A binder at this site on the BFN domain-containing protein from unclassified Armatimonadota faces a mixed chemical problem. It has to cover aromatic and aliphatic side chains on a set of β-strands while accommodating the polar and charged groups of the neighboring loops. All structures and binding effects here are model predictions, and experiments might show otherwise.

Target sequence: MKVVGVYEHVEQGSGQPTAFVLLRDSRGRSVLIVIGKFEAMAISLALEGHSADRPLPYDLLNSVVEKMGGSVDRILIDDLWNNTYYAKVGLVVDGKSMEVDSRPSDAIALGLRAHARIYMAESVLEKAAVQEE

Starting minibinder sequence: NRLKRRIKFVAKLFFKQTFGESDEELIEKIAEKAEKAMKSNPSEVARIKSKNGDKSEEKILFKIVFAVFEEFIQ

Here is the predicted structure of the unmutated complex.
Amino acid sequence: MKVVGVYEHVEQGSGQPTAFVLLRDSRGRSVLIVIGKFEAMAISLALEGHSADRPLPYDLLNSVVEKMGGSVDRILIDDLWNNTYYAKVGLVVDGKSMEVDSRPSDAIALGLRAHARIYMAESVLEKAAVQEE
Amino acid sequence: NRLKRRIKFVAKLFFKQTFGESDEELIEKIAEKAEKAMKSNPSEVARIKSKNGDKSEEKILFKIVFAVFEEFIQ
Repeated sequence: MKVVGVYEHVEQGSGQPTAFVLLRDSRGRSVLIVIGKFEAMAISLALEGHSADRPLPYDLLNSVVEKMGGSVDRILIDDLWNNTYYAKVGLVVDGKSMEVDSRPSDAIALGLRAHARIYMAESVLEKAAVQEE
Repeated sequence: NRLKRRIKFVAKLFFKQTFGESDEELIEKIAEKAEKAMKSNPSEVARIKSKNGDKSEEKILFKIVFAVFEEFIQ
């Protein structure tokens, strides 16, 4: 999966911001996921390669993983249940693999900073993907 | 009509995200209204075409389609 982009919409008068991340695989299957405004900003900054004067929480999180001798190896969006997406952050520490449950938004923001590959389970793609005709 | 196909694609994404399924009749109505809205704002379309290429165009497309989509689902 590649991150195509993030999109924000703020309804006039409602004050409830909505953001989305768009993912696409090599076969052209696309999935749109609702995410928070802060997570959308964090993903956008990572896609642009922009570094802030202060580290965002995701920059700090990646640094902590590295300082402890590990790396963020992979991101997996592995389930869609009750219209909610679930993700795992794959870590490698001293050659041992570990997984941490995460929201897809946080996993993507961290994974982009760690240059990890983003995977989506075929079962999720079957439920959620749209192909442009 | 490439524009209408792109609008329908984005509408399908919103339907899938929100309901887990698509409604082709509603998608067609959304596409008609969104296309009309885009054509009535030619300065926005011209700005997209003149700068940043596909990135700006896609952001405007998503913004307009989502606004129309919300009107239909309230």

The 74-residue binder met the target through helices 1 and 4. A script chose the mutations, and each variant was built on and compared with the current lead, initially the starting design. Residues belong to the binder unless labeled as the target's.

## Variant 1

V10→I, E58→T and F66→G left predicted affinity about the same, and the lead was retained. On helix 4, T58 still touched target Y7 but lacked the glutamate's hydrogen bond. G66 gave up the ring that had covered target H9, T18 and F20, while E70 gained contact with target H9. Position 10 had no steady contact in either form. The lost interactions were apparently dispensable or offset.

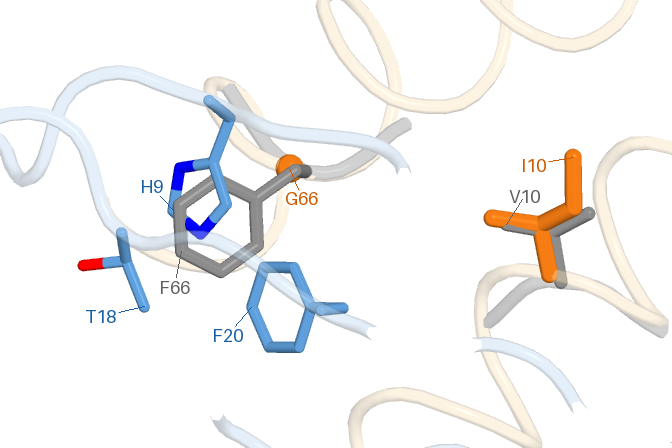
F66→G and V10→I are shown with target H9, T18 and F20, with old side chains in gray, new ones in orange and target residues in blue. Here and below, any dashes link polar atoms that lie close in one sampled model; some don't hold up in repeat predictions, and the text doesn't count them.

## Variant 2

With R6→E, E58→S and E70→F, the modelled interface was essentially unchanged, and the mutations were not kept. S58 only grazed target Y7, and E6 lost a marginal contact with target E132. F70 removed a negative charge near target E11 but found no steady partner.

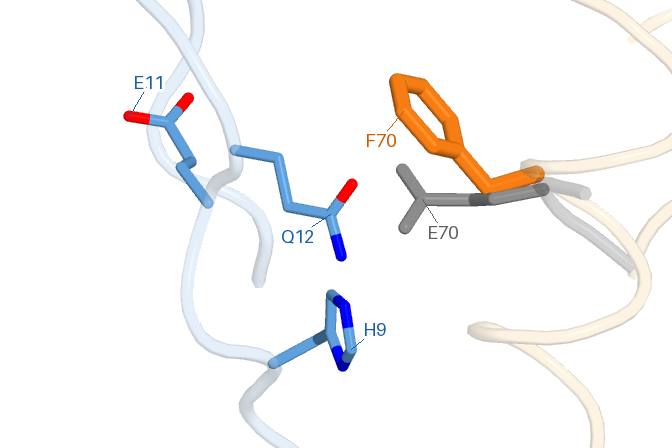
E70→F is shown with target H9, E11 and Q12.

## Variant 3

F14→N, Q17→K and F66→Y weakened predicted binding. F14 on helix 1 had rested against target F20 and L32, whereas the small, polar N14 hardly reached the leucine. K17 lost a backbone hydrogen bond to target N83, and Y66 contacted only target H9. Poorer coverage of the hydrophobic strands was a plausible cause.

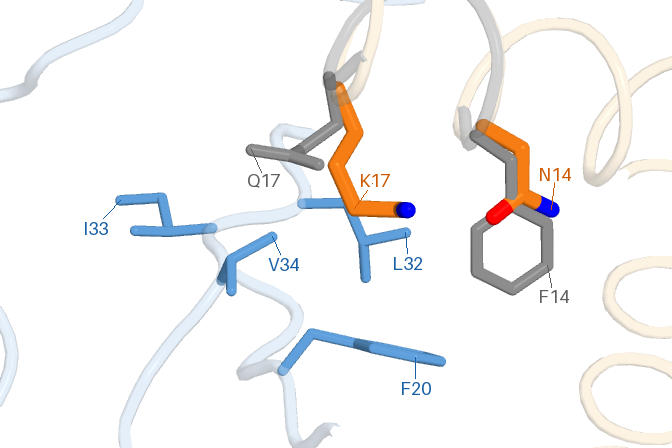
Q17→K and F14→N are shown with target F20, L32, I33 and V34.

## Variant 4

Combining E58→I, F62→W and E70→K made predicted affinity fall sharply. The binder could not be placed reliably, so its new contacts were unknown. F62 had lain against target Y7, L22 and L32, where the larger indole may not have fitted, although the other mutations could have contributed.

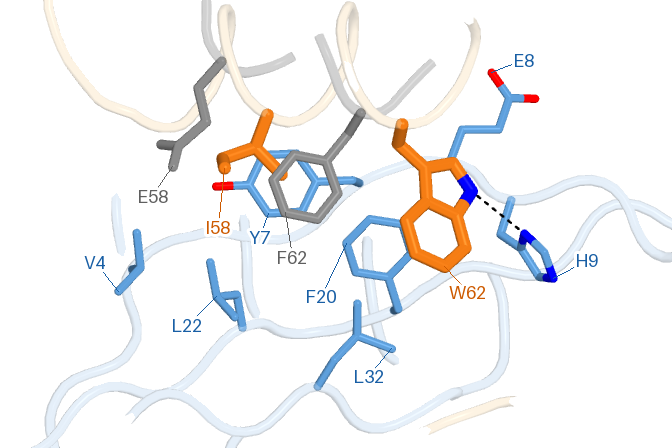
F62→W and E58→I are shown with target V4, Y7, E8, H9, F20, L22 and L32.

## Variant 5

L13→G with Q17→R was predicted to destabilize the complex greatly, leaving the binding mode uncertain. L13 had sat among target L22, S30, L32 and V130. Glycine offers no side chain to fill that space and favors helices poorly, while arginine introduced a charge where Q17 had met target I33 and V34.

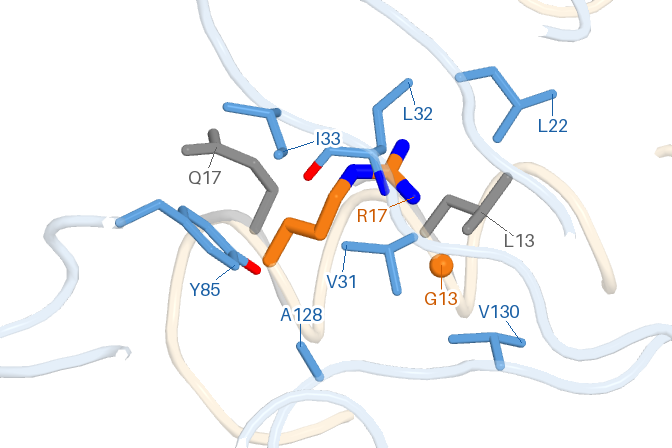
Q17→R and L13→G, superimposed on the earlier design's pose, are shown with target L22, V31, L32, I33, Y85, A128 and V130.

## Variant 6

After F9→M, F14→W and E70→N, the modelled interface deteriorated severely, and no dependable arrangement emerged. F9 had spanned target S30 and the loop from V130 to E132. Replacing its flat ring with a flexible chain, while enlarging F14 beside target F20 and L32, may have spoiled the fit of helix 1.

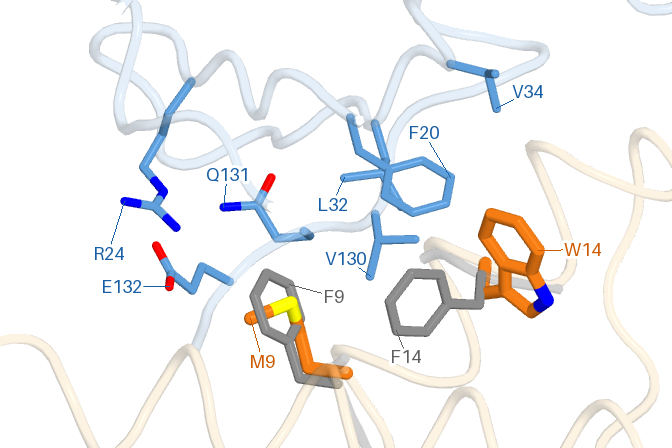
F9→M and F14→W are shown with target F20, R24, L32, V34, V130, Q131 and E132.

## Variant 7

The variant carrying L13→F and K16→P was far inferior by the score. Its position on the target was unresolved. K16 had hydrogen-bonded to the backbone of target K127 and touched target V130. Proline cannot make that bond and tends to disrupt helices, and phenylalanine may have overfilled the leucine's space.

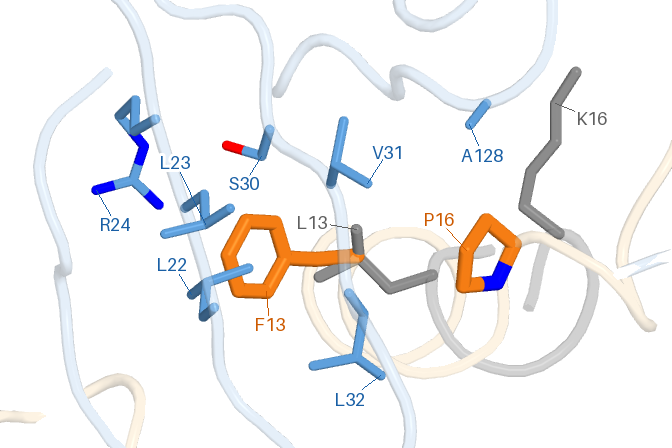
L13→F and K16→P, overlaid on the earlier design's pose, are shown with target L22, L23, R24, S30, V31, L32 and A128.

## Variant 8

For K12→H, Q17→L and K59→N, predicted affinity fell. H12 and N59 kept their predecessors' contacts with target V130 and Y7, respectively. L17 additionally reached target F20 and L32 but lost the backbone hydrogen bond to target N83. Broader hydrophobic contact was thus no guarantee of a gain.

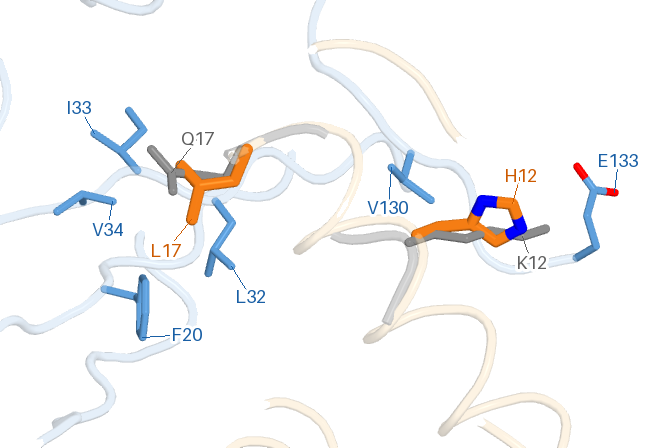
Q17→L and K12→H are shown with target F20, L32, I33, V34, V130 and E133.

## Variant 9

L13→F, F62→V and F66→W gave much weaker predicted binding, with no trustworthy placement of the binder. L13 and F62 had shared target L22 and L32. Enlarging one and shrinking the other probably disturbed their fit to these leucines, and the effect of the bulkier W66 could not be separated.

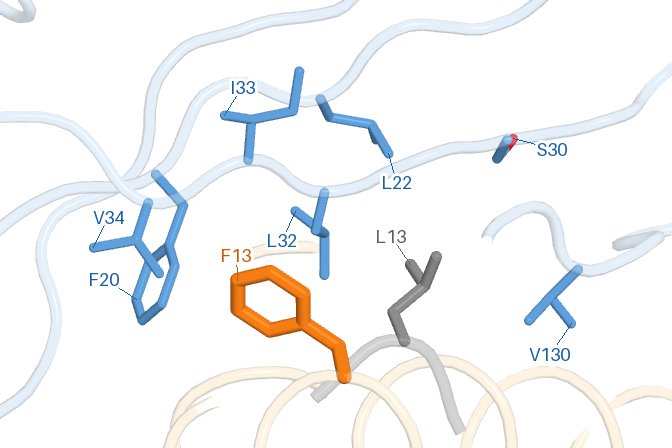
L13→F is shown with target F20, L22, S30, L32, I33, V34 and V130.

## Variant 10

With K12→R, E58→L and F66→Y, the modelled interface improved, and this variant became the current lead. R12 stayed against target V130. L58 exchanged the hydrogen bond to target Y7 for purely nonpolar contact, which suits an aromatic ring. Y66 retained target H9 and F20 but not T18. Its presence in variant 3 suggested that any benefit from the tyrosine was modest or depended on context.

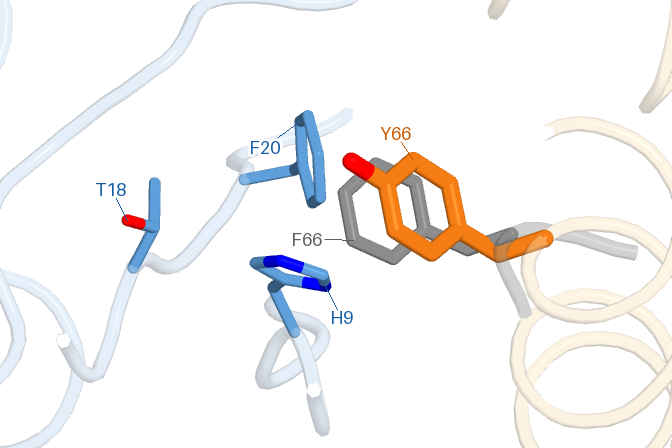
F66→Y is shown with target H9, T18 and F20.

## Variant 11

A67→P and E70→R raised predicted affinity, and both entered the current lead. The charge reversal on helix 4 replaced a likely repulsion from target E11 with a salt bridge, the most evident explanation. Position 67 had no steady target contact before or after, although proline may have altered the helix. F62 also lost contact with target L22.

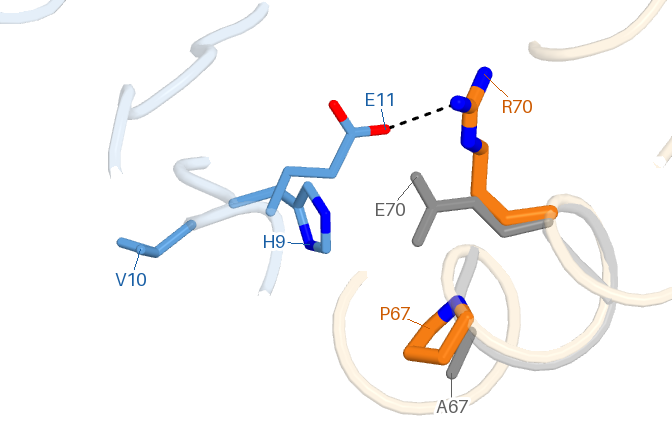
E70→R and A67→P are shown with target H9, V10 and E11.

## Variant 12

R6→K, K16→A and Y66→N were together predicted to destabilize the complex. K6 preserved the salt bridge that R6 made with target E132 in the current lead. A16, however, only brushed target A128 and V130, which the long lysine had covered. N66 hydrogen-bonded to target H9 but left target F20, and the bridge from R70 to target E11 disappeared. These losses seemingly outweighed the new bond.

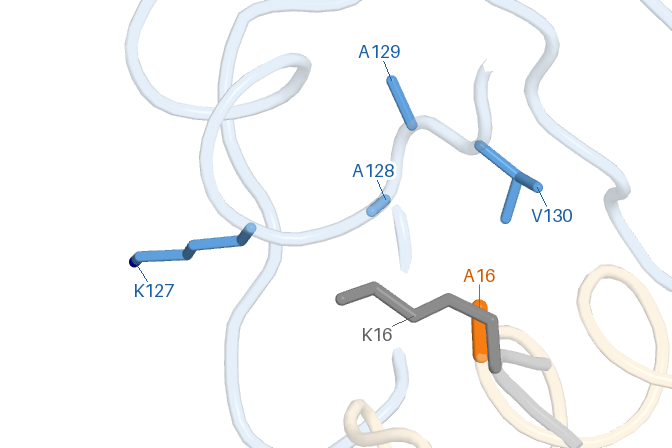
K16→A is shown with target K127, A128, A129 and V130.

## Variant 13

Predicted binding after L13→M, Q17→N and F62→H was far weaker, and the model settled on no reliable geometry. All three original residues had contacted target L32. A more flexible chain at 13, a shorter amide at 17 and a polar ring at 62 probably covered this hydrophobic patch less well.

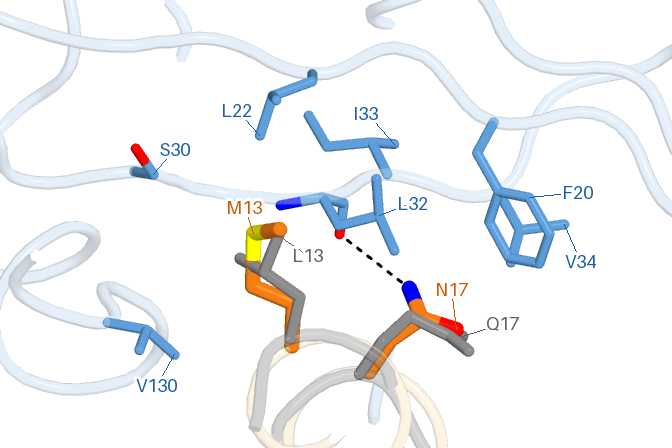
L13→M and Q17→N are shown with target F20, L22, S30, L32, I33, V34 and V130.

## Variant 14

R5→M, L13→I and D54→E proved inferior by the score. The β-branched I13 kept target L22, L32 and V130 but lost S30, and F9 lost target Q131. On helix 4, E54 maintained the aspartate's salt bridge to target R24 but came near the like-charged target E132. M5 gave up only a glancing contact with target E133. Either altered shape or repulsion could have been responsible.

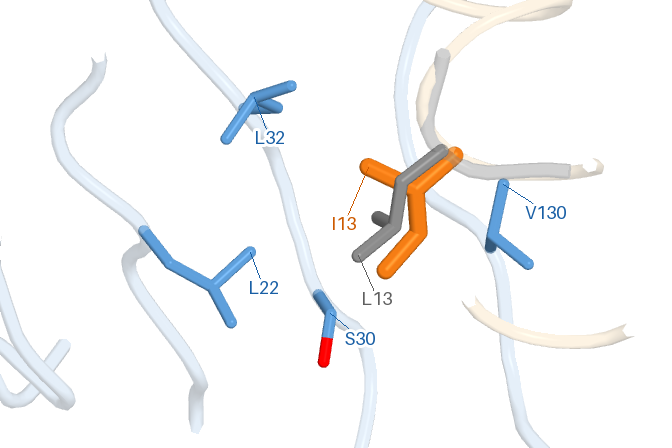
L13→I is shown with target L22, S30, L32 and V130.

## Variant 15

On introducing R5→E, L13→Y and K59→Q, predicted affinity dropped steeply. No convincing complex was obtained. Tyrosine brought bulk and a hydroxyl to the leucine's largely nonpolar site, a plausible mismatch. E5 also put a negative charge where R5 had approached target E133, and Q59 replaced a lysine that had touched target Y7.

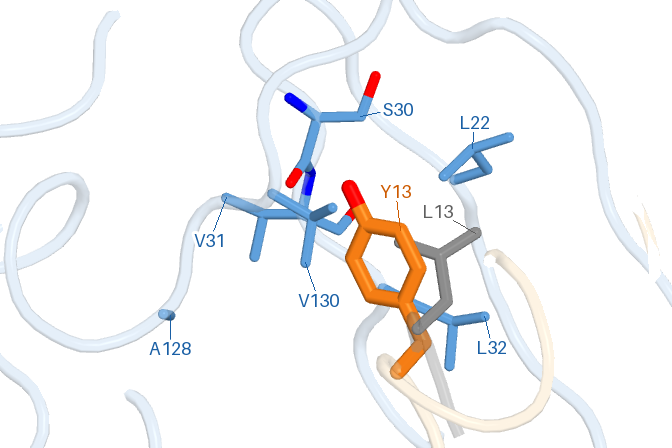
L13→Y is shown with target L22, S30, V31, L32, A128 and V130.

## Variant 16

F9→Y, L58→I and R70→K caused the modelled interface to deteriorate. Y9 kept its contacts and added a hydrogen bond to target S30, while I58 reached target L22 as well as Y7. K70, despite its positive charge, scarcely met target E11. Loss of that salt bridge may have outweighed the additions.

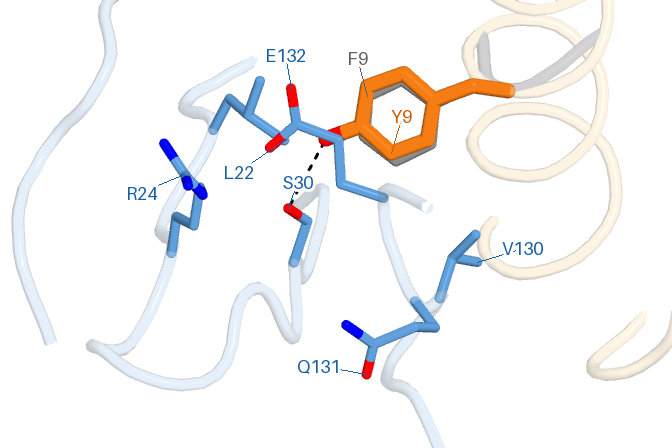
F9→Y is shown with target L22, R24, S30, V130, Q131 and E132.

## Variant 17

With S22→I, A37→E and L58→N, predicted binding was stronger, and the variant became the current lead. N58 stayed against target Y7 and restored a hydrogen bond to it, without the original glutamate's charge. I22, in a loop, lightly touched target V130, while position 37 on helix 2 still made no steady contact. The neutral hydrogen bond may have helped, but it was not tested alone.

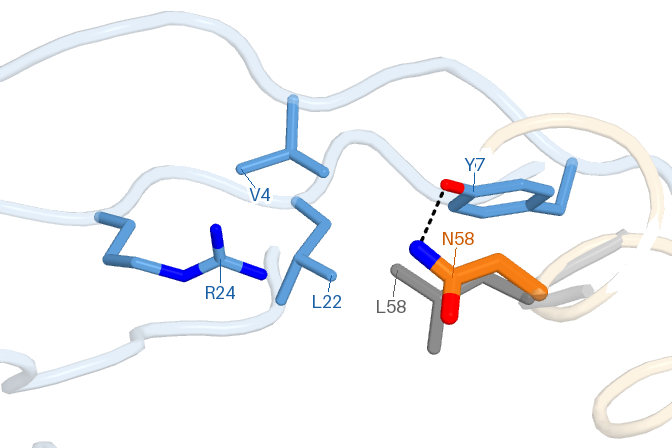
L58→N is shown with target V4, Y7, L22 and R24.

## What the target favors

Variant 17 was the best design overall, with a confidently modelled interface and far stronger predicted binding than the start. It carried K12→R, S22→I, A37→E, E58→N, F66→Y, A67→P and E70→R.

Final sequence: NRLKRRIKFVARLFFKQTFGEIDEELIEKIAEKAEKEMKSNPSEVARIKSKNGDKSENKILFKIVYPVFREFIQ

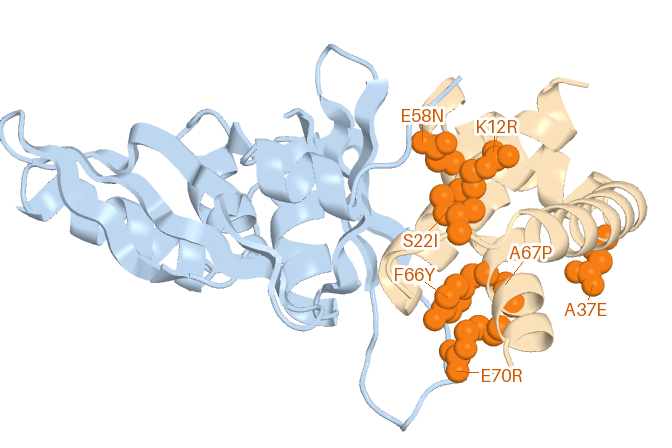
The final complex is shown with the target in pale blue, the binder in pale orange and side chains that differ from the start as orange spheres.

The predictions favored a closely fitted hydrophobic center: leucine at 13 against target L22, L32 and V130, phenylalanines at 14 and 62 over target F20 and L32, and phenylalanine at 9 along the target loop from V130 to E132. Glutamine at 17 beside target V34, and long basic side chains at 12 and 16 against target V130, completed this face. Every variant that changed position 9, 13, 14, 16, 17 or 62 fared worse, although none changed a single residue alone.

The edges were more tolerant. The best-scoring combination had a neutral amide at 58 bonded to target Y7, tyrosine at 66 over target H9 and F20, and arginines at 6 and 70. R6 paired with target E132, whereas the bridge from R70 to target E11 was not among the final model's contacts and was less certain. The predictions argued against resizing the central hydrophobic residues or making them polar, against glycine or proline in the contact face of helix 1, and, more tentatively, against acidic side chains near target E11 and E132.